# Reading an Interface Around One Exposed Tryptophan

Let's begin with a tryptophan. It lies on a strand at the surface of our target, a DUF3006 domain-containing protein from an unclassified Thioalkalivibrio. What would you put against it? Here is the protein, and the antibody Fv we start from.

Target: MSIDKPERGMVDAFEGEWARVIMGEPGYESAQIVPRARLPEDTRVGDVMRVWCPKDVPLEQAAFQFDEQETAEARRRIRSKLDRLRQRQT

Starting design: VH: QVQLQQSGAELSKPGASVKMSCKASGYTFTSFSMHWIKQRPGQGLEWIGYIIPKDGSTEYNQNFKDKATLTADKSSSTAYMELSSLTSEDSAVYYCARNDQGLAYWGQGTTLTVSS VL: DIQLTQSPSSLAVSAGDNVTMSCKSSQSLFPSTFNKNALAWYQQKPGQSPKLLIYWASTRESGVPDRFTGSGSGTDFTLTISRVQVEDLAIYYCHQQAKGSTFGGGTKLEIK

In silico complex, binder last:
């Protein structure tokens, strides 16, 4: 049973009652579509989740837990990338 | 197994209100939205709206915004729809359906008859 | 508001025939957020609740026979039933969830 090892999911977009979640680590990502109802209340674009998907359970029925630490780290990576881009602008 | 059990047939008079129920079992009620659909005799399917039981948020078909009110009771895993100011045009079968990647699970329907 | 127009409104065929029915949308059903067509097909047999056949335009729901095939994208969608059987007597509805929710008017399939 692989439910003891959560996967990483980053919330990428919302549309109506649906959410797009980017599953996996950078370089090995896949986009999945899940019902917004499955996500924690107050979830926002850019939030990173621990995703608990028991064997033979569809992703849209998996448990999602907000990962404060990974969310903060993901936002820092975006900031560093933007800072490098600004340094190259004249 | 997922089941949606709807309340029994209703006979109402014009101008009244009616509240019907949809009891869910076999899944985590708060993890899926519940949709409501109207079907008049011999007619097609008409979407009314949905509710997300986790937080009570709703979206309605504009044609039903002043007609239908969707609520949910998490403790009993039951969704409700109230129809107000009934007219003969409200005579129909009403379905609840759980949305997943489509409306995969439907209740058996509640028949509403509005007559004078 | 997105409108769905189904055609034909009805048809009658013999068992074993292949049939095709159309669902046309007034707007694209390909929301940029999802990169998928938010179109589903339902079967409703007399006296029964609708049954989901196809979602995301072409993905078959579990337990649905492979003779039911969904295709199309954007605004034009098709349901094909190969080797039609007597139990396929039903009204077929398309359904969109790209912007709110809308059902088509249905296509009635009769078996001679």
């Amino acid at each position: 049973m692989s439910i003891d090892k959560p996967e990483r999911g980053m919330v990428d977009a919302f549309e109506g009652e649906w959410a797009r979640v980017i599953m996996g680590e950078p370089g090995y990502e896949s986009a999945q579509i899940v019902p917004r109802a499955r996500l924690p209340e107050d979830t926002r674009v850019g939030d990173v989740m621990r995703v608990w998907c028991p064997k033979d359970v569809p992703l849209e029925q998996a448990a999602f837990q907000f990962d404060e630490q990974e969310t903060a780290e993901a936002r820092r990576r975006i900031r560093s990338k933007l800072d490098r881009l600004r340094q190259r602008q004249t | 197994q997922v089941q949606l059990q709807q309340s029994g047939a209703e006979l109402s008079k014009p101008g009244a209100s009616v509240k019907m129920s949809c009891k869910a079992s076999g899944y985590t009620f708060t993890s899926f939205s519940m949709h409501w659909i109207k079907q008049r005799p011999g007619q097609g399917l008409e979407w009314i709206g949905y509710i997300i039981p986790k937080d009570g948020s709703t979206e309605y078909n504009q044609n039903f915004k002043d007609k239908a009110t969707l609520t949910a009771d998490k403790s009993s895993s039951t969704a409700y729809m109230e129809l107000s100011s009934l007219t003969s045009e409200d005579s129909a079968v009403y379905y609840c359906a759980r949305n997943d990647q489509g409306l995969a699970y439907w209740g058996q329907g509640t028949t509403l008859t509005v007559s004078s | 508001d997105i409108q769905l127009t189904q055609s034909p409104s009805s048809l009658a065929v013999s068992a074993g025939d292949n049939v095709t029915m159309s669902c046309k949308s007034s707007q694209s059903l390909f929301p940029s957020t999802f990169n998928k067509n938010a179109l589903a097909w339902y079967q409703q047999k007399p006296g029964q609740s609708p049954k989901l056949l196809i979602y995301w335009a072409s993905t078959r729901e579990s337990g649905v026979p492979d003779r039911f095939t969904g295709s199309g994208s954007g605004t034009d969608f098709t349901l094909t039933i190969s080797r039609v059987q007597v139990e396929d007597l039903a009204i077929y509805y398309c359904h969109q969830q790209a912007k709110g929710s809308t059902f088509g008017g249905g296509t009635k399939l009769e078996i001679k």

The tryptophan is W18. Around it lie greasy I33, V34 and P35, acidic E15, E17 and E60, and basic R20 and R38. So the site offers an aromatic surface ringed by charge. Which binder side chains suit each part?

Residue numbers simply run along each chain, without a standard antibody scheme. Keep in mind that a model computed every structure and outcome below, and no experiment has checked them. Each mutant is built from the best design so far and compared with it.

## 1. Heavy Q101Y

Claim: the heavy Q101Y mutant is a better binder than the starting design. Agree or disagree? Agree; it is predicted to bind better, and Y101 is carried forward. This residue sits in CDR-H3. Q101 rested only against target E60. Y101 still does, and it also reaches W18 and P35 and hydrogen-bonds to the backbone of I33. Nearby, heavy D100 gains a salt bridge with R38. A likely reason is that an aromatic ring with a hydroxyl suits this mixed surface better than glutamine's amide.

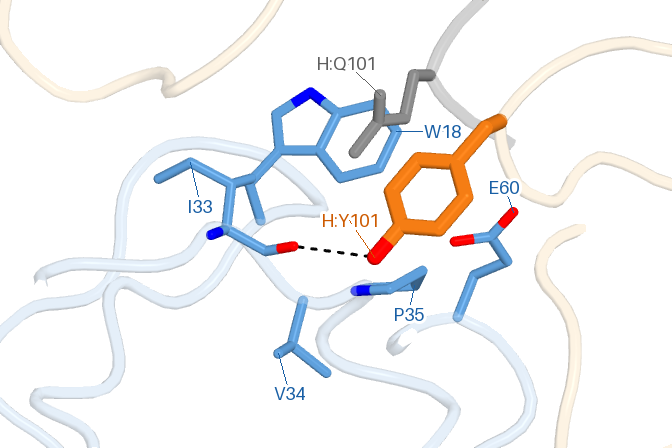
Heavy Q101Y, old side chain gray and new one orange, with target W18, I33, V34, P35 and E60 in blue. In every panel, a dashed line is a polar contact in that particular model; a bond that most other predictions lack is treated as absent in the text.

## 2. Heavy S57T and heavy Y101H

Would you kindly say whether heavy S57T with heavy Y101H is a gain or a loss? Seemingly a loss in predicted binding, so neither swap is kept. In CDR-H3, H101 makes only slight contact with W18, E60 and Q61, and the bond to I33's backbone is gone. In CDR-H2, S57 had hydrogen-bonded to target R36, but T57 has no lasting contact. Heavy D55 also loses its salt bridge with R36. The smaller ring of histidine may cover less of the greasy patch, though the two swaps can't be separated.

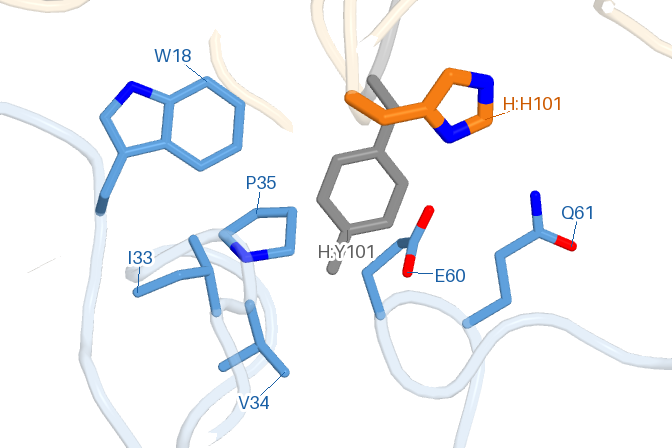
Heavy Y101H beside target W18, I33, V34, P35, E60 and Q61.

## 3. Heavy Y50Q

Does heavy Y50Q weaken binding? Yes, and by a wide margin in the prediction; Y50 stays. In CDR-H2, this tyrosine lies against target E17 and hydrogen-bonds to its backbone. With Q50, the model can't settle on a reliable arrangement, so there are no new contacts to read. Glutamine can still hydrogen-bond, which suggests that the aromatic ring matters here.

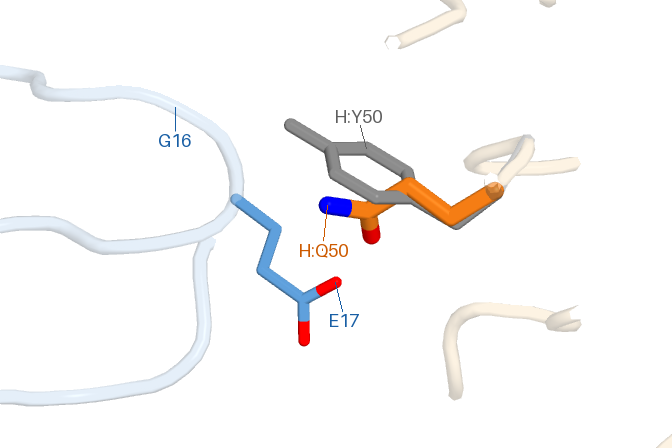
Heavy Y50Q, laid onto the earlier design's placement, beside target G16 and E17.

## 4. Heavy K54V and light F34W

What is the expected outcome of heavy K54V with light F34W? Likely impaired binding, so both swaps are dropped. In CDR-H2, K54 hydrogen-bonds to the backbone of target A37 and L39 and lies along E41. V54 keeps only the E41 contact, since its side chain has nothing to hydrogen-bond with. In CDR-L1, W34 rests against W18 and I33 just as F34 did, and light Y55 gains a hydrogen bond to E60. The lost lysine bonds are the likelier culprit, but this pair alone can't prove it.

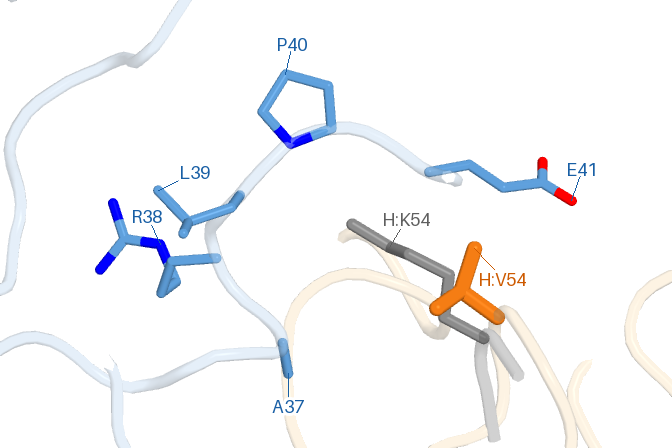
Heavy K54V beside target A37, R38, L39, P40 and E41.

## 5. Heavy Y101K and light T33I

True or false: heavy Y101K with light T33I strengthens binding? False; predicted binding gets weaker, and neither swap is kept. In CDR-L1, the light-chain I33 touches more of the target than T33 did, now resting against E15, W18, A19, R20 and the target's own I33. In CDR-H3, though, K101 only grazes E60. Heavy D100 and D55 also lose their salt bridges with R38 and R36. Lysine's charge could in principle suit E60, but it brings no aromatic surface to W18, which may be part of the trouble.

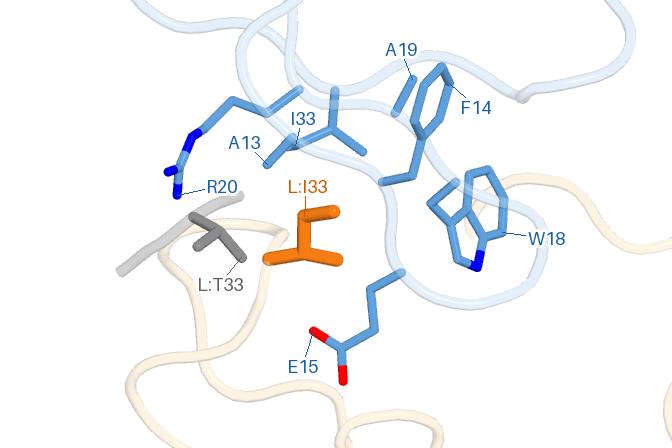
Light T33I beside target A13, F14, E15, W18, A19, R20 and I33.

## 6. Heavy N99K, heavy D100N and heavy Y101W

Quick question: do heavy N99K, D100N and Y101W together make the binder grip the target better? No, the prediction is far worse, and all three are set aside. These neighbors fill the heart of CDR-H3. Before, N99 hydrogen-bonded to target E17, D100 bridged to R38, and Y101 covered W18, P35 and E60. Afterward the model offers no trustworthy placement, so the contacts can't tell us which swap did the harm. W101 is aromatic too, so if it contributed, aromaticity alone isn't enough at that position.

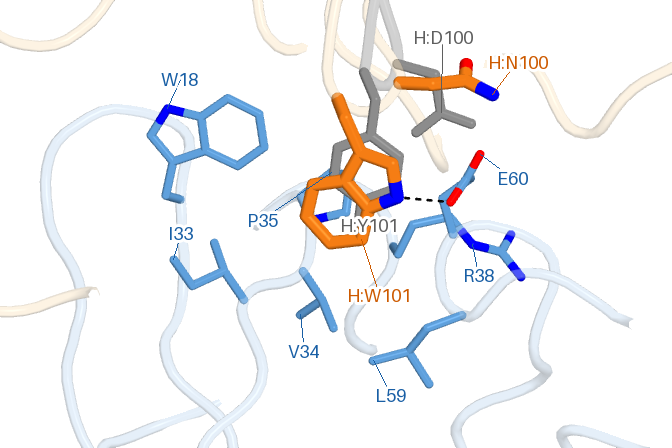
Heavy Y101W and D100N beside target W18, I33, V34, P35, R38, L59 and E60.

## 7. Heavy K54L

Claim: the heavy K54L mutant beats the best design so far. Agree or disagree? Disagree; it is predicted to bind far worse, so K54 remains. This time the CDR-H2 position changes alone. K54 had its hydrogen bonds to the backbone of target A37 and L39, plus contact with E41. With L54, no dependable arrangement emerges. Leucine is of a fair size but can't hydrogen-bond through its side chain, so the polar end of lysine is probably what this spot needs.

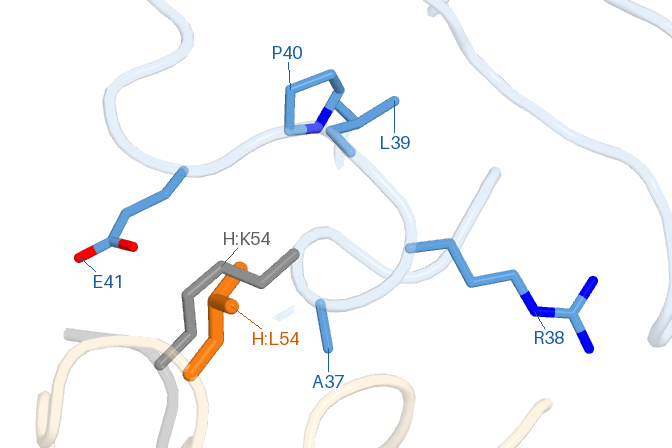
Heavy K54L beside target A37, R38, L39, P40 and E41.

## 8. Heavy D100N and light P31K

Would you call heavy D100N with light P31K a gain or a loss? Seemingly a gain in predicted binding, and both swaps are carried forward. In CDR-H3, D100 gives up its salt bridge with R38, while N100 hydrogen-bonds to target E60 and, through its own backbone, to W18. In CDR-L1, P31 had no lasting contact, whereas K31 forms a salt bridge with E15. There are costs: heavy D55 loses its bridge to R36, and Y50 its bond to E17's backbone. A plausible reason for the gain is charge, with an acid removed near E60 and a base added near E15, though the shares can't be divided.

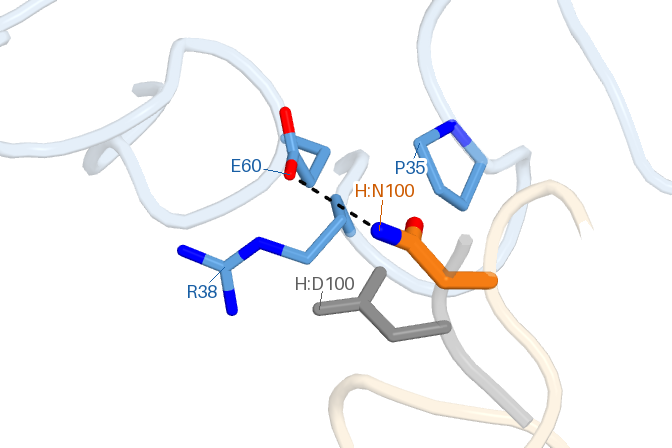
Heavy D100N beside target P35, R38 and E60.

## 9. Heavy S31G, heavy F32W and heavy S33D

Do heavy S31G, F32W and S33D, all in CDR-H1, weaken binding? No, the prediction is that they strengthen it, and all three are kept. G31 only grazes A37 and R38, where S31 had hydrogen-bonded to R38. W32 spreads over P35, R38, E60 and Q61, while F32 met only R38. D33 swaps a hydrogen bond to E17 for a position close to that same acid, which looks unfavorable on charge alone. Perhaps the broader tryptophan surface outweighs it, but the three arrive together.

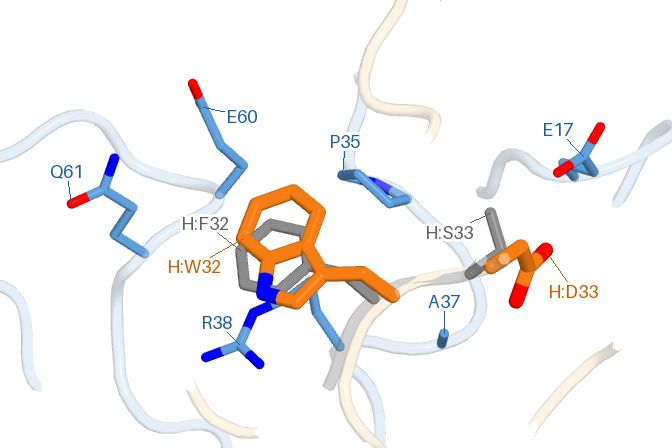
Heavy F32W and S33D beside target E17, P35, A37, R38, E60 and Q61.

## 10. Heavy N100R, heavy Y101G and light F34M

What should we expect from heavy N100R and Y101G with light F34M? Likely badly impaired binding, so none is kept. Y101 had covered W18, I33, V34, P35 and E60, and light F34 had covered E15, W18, A19, R20 and I33. The model now finds no reliable placement. Glycine has no side chain to replace tyrosine's contacts, which probably hurts, but the other two swaps may share the blame.

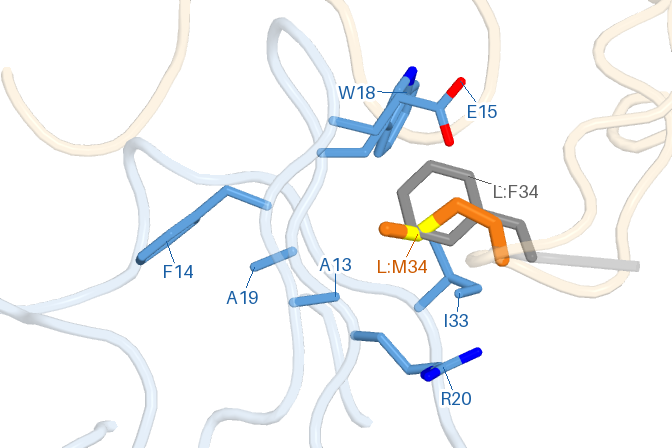
Light F34M beside target A13, F14, E15, W18, A19, R20 and I33.

## 11. Heavy I52S and heavy A104D

True or false: heavy I52S with heavy A104D strengthens binding? True; predicted binding improves, and both are carried forward. The new residues themselves explain little. In CDR-H2, S52 makes only faint contact with A37, and in CDR-H3, D104 has no lasting contact, just like A104. Elsewhere, heavy K54 now lies against A37 and N100 hydrogen-bonds to E60. Why these swaps should bring that about, the contacts don't say.

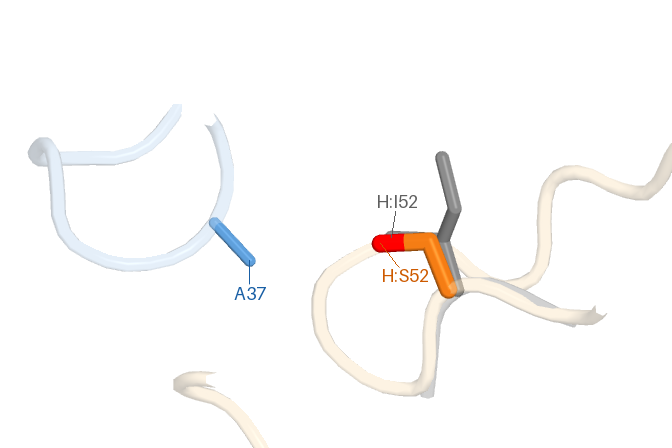
Heavy I52S beside target A37.

## 12. Heavy Y50N, heavy S52T and light F34D

Quick question: do heavy Y50N and S52T with light F34D improve binding? No, it is predicted to be far worse, and all three are dropped. Y50 had rested against E17, and light F34 against W18, I33 and their neighbors. No credible arrangement replaces them. An acid at light 34 is probably a poor match for a greasy surface beside E15, but the loss of Y50 is an equally open suspect.

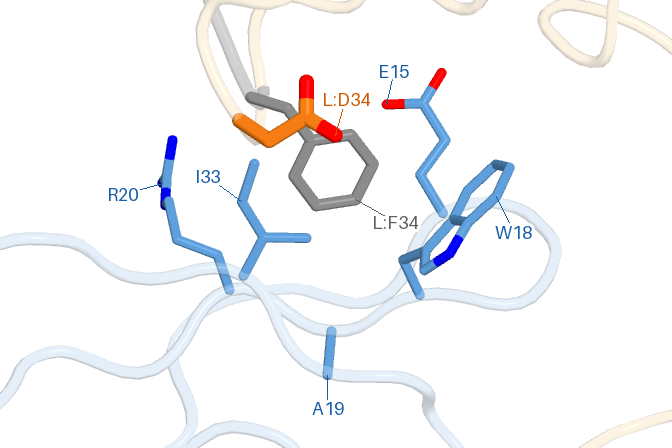
Light F34D, laid onto the earlier design's placement, beside target E15, W18, A19, R20 and I33.

## 13. Heavy N100L

Claim: the heavy N100L mutant is better than the best design so far. Agree or disagree? Disagree; it is expected to bind worse, so N100 stays. In CDR-H3, L100 keeps the backbone hydrogen bond to W18 and gains contact with P35 and E60. What it loses is the side-chain hydrogen bond to E60, and neighboring Y101 no longer rests against V34 or P35. Leucine probably fails here because it can't satisfy the polar glutamate.

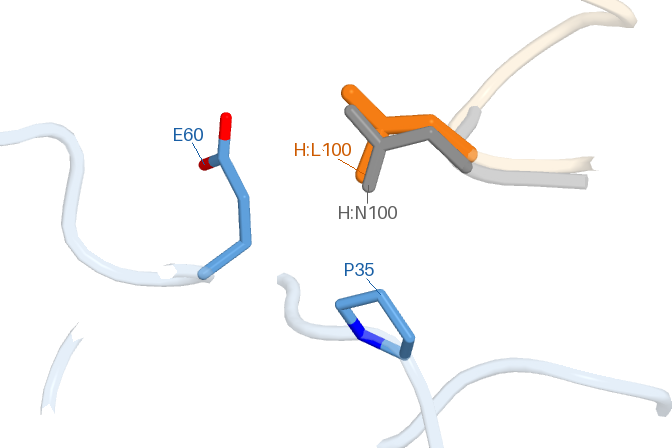
Heavy N100L beside target P35 and E60.

## 14. Heavy D33E and heavy H35V

Is heavy D33E with heavy H35V a gain or a loss, in your view? Seemingly a large loss in predicted binding, so D33 and H35 stay. Both sit in CDR-H1. E33 behaves much like D33, touching E17 despite the matching charge. H35 had hydrogen-bonded to E17, and V35 makes no lasting contact. Heavy N99 and N100 also lose their hydrogen bonds to E17 and E60. Valine's inability to hydrogen-bond through its side chain is a reasonable suspect, but the pair isn't separated.

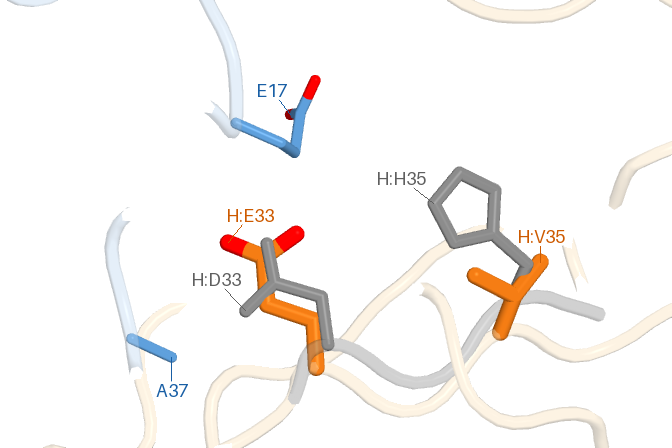
Heavy D33E and H35V beside target E17 and A37.

## 15. Heavy G31S, heavy D33S and heavy Y101L

Do heavy G31S, D33S and Y101L weaken binding? Yes, by a wide margin in the prediction, so none is kept. In CDR-H1, S31 gains a backbone hydrogen bond with R38, and S33 hydrogen-bonds to E17, relieving the clash of charge. Yet in CDR-H3, L101 touches only I33, where Y101 had also reached W18, V34, P35 and E60 and formed hydrogen bonds. Leucine's lack of a ring and hydroxyl may well matter most, though three swaps changed at once.

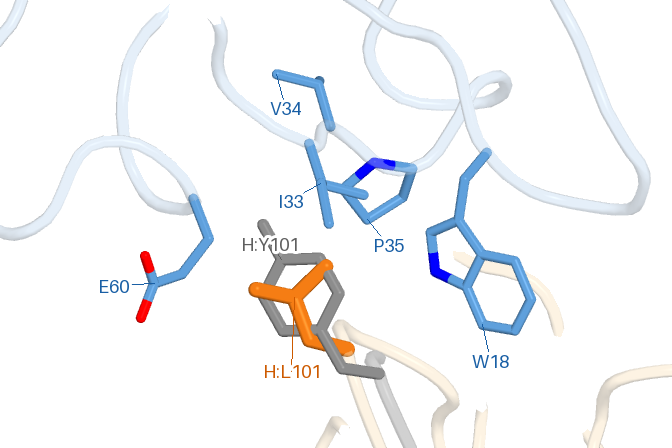
Heavy Y101L beside target W18, I33, V34, P35 and E60.

## What this target wants from a binder

The best design overall is the mutant with heavy I52S and A104D, which also carries heavy S31G, F32W, S33D, D100N and Q101Y and light P31K. It is predicted to bind far better than the starting design.

Final design: VH: QVQLQQSGAELSKPGASVKMSCKASGYTFTGWDMHWIKQRPGQGLEWIGYISPKDGSTEYNQNFKDKATLTADKSSSTAYMELSSLTSEDSAVYYCARNNYGLDYWGQGTTLTVSS VL: DIQLTQSPSSLAVSAGDNVTMSCKSSQSLFKSTFNKNALAWYQQKPGQSPKLLIYWASTRESGVPDRFTGSGSGTDFTLTISRVQVEDLAIYYCHQQAKGSTFGGGTKLEIK

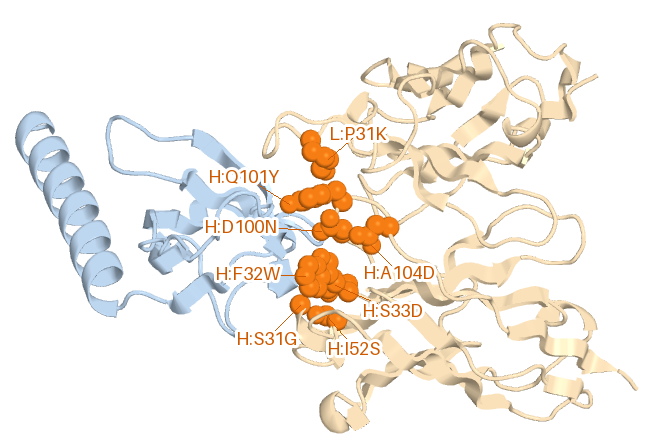
The whole final complex, target pale blue and binder pale orange, with side chains that differ from the start as orange spheres.

So what do the predictions favor? At heavy 101, a tyrosine, which meets W18, the greasy strand and E60 together. Histidine, lysine, tryptophan, glycine and leucine all appeared in losing mutants, though always with other swaps. At heavy 50, keep tyrosine against E17: glutamine alone was predicted to be very costly.

At heavy 54, keep a lysine for the backbone of A37 and L39. Leucine alone did great predicted harm, and valine appeared in a losing pair. At heavy 100, favor a small polar asparagine near E60; leucine alone was predicted to be worse.

Other lessons are less certain. Light F34 covers W18 and I33, and its replacements by tryptophan, methionine and aspartate all lost in company. Heavy W32 offers broad contact, light K31 pairs with acidic E15, and heavy H35 hydrogen-bonds to E17, but none was tested alone. Heavy D33 sits near E17 in the best design, so a like charge there seems tolerable, not necessarily helpful.

What should you avoid? Greasy side chains where the target offers hydrogen bonds, and the loss of aromatic surface around W18 and E17.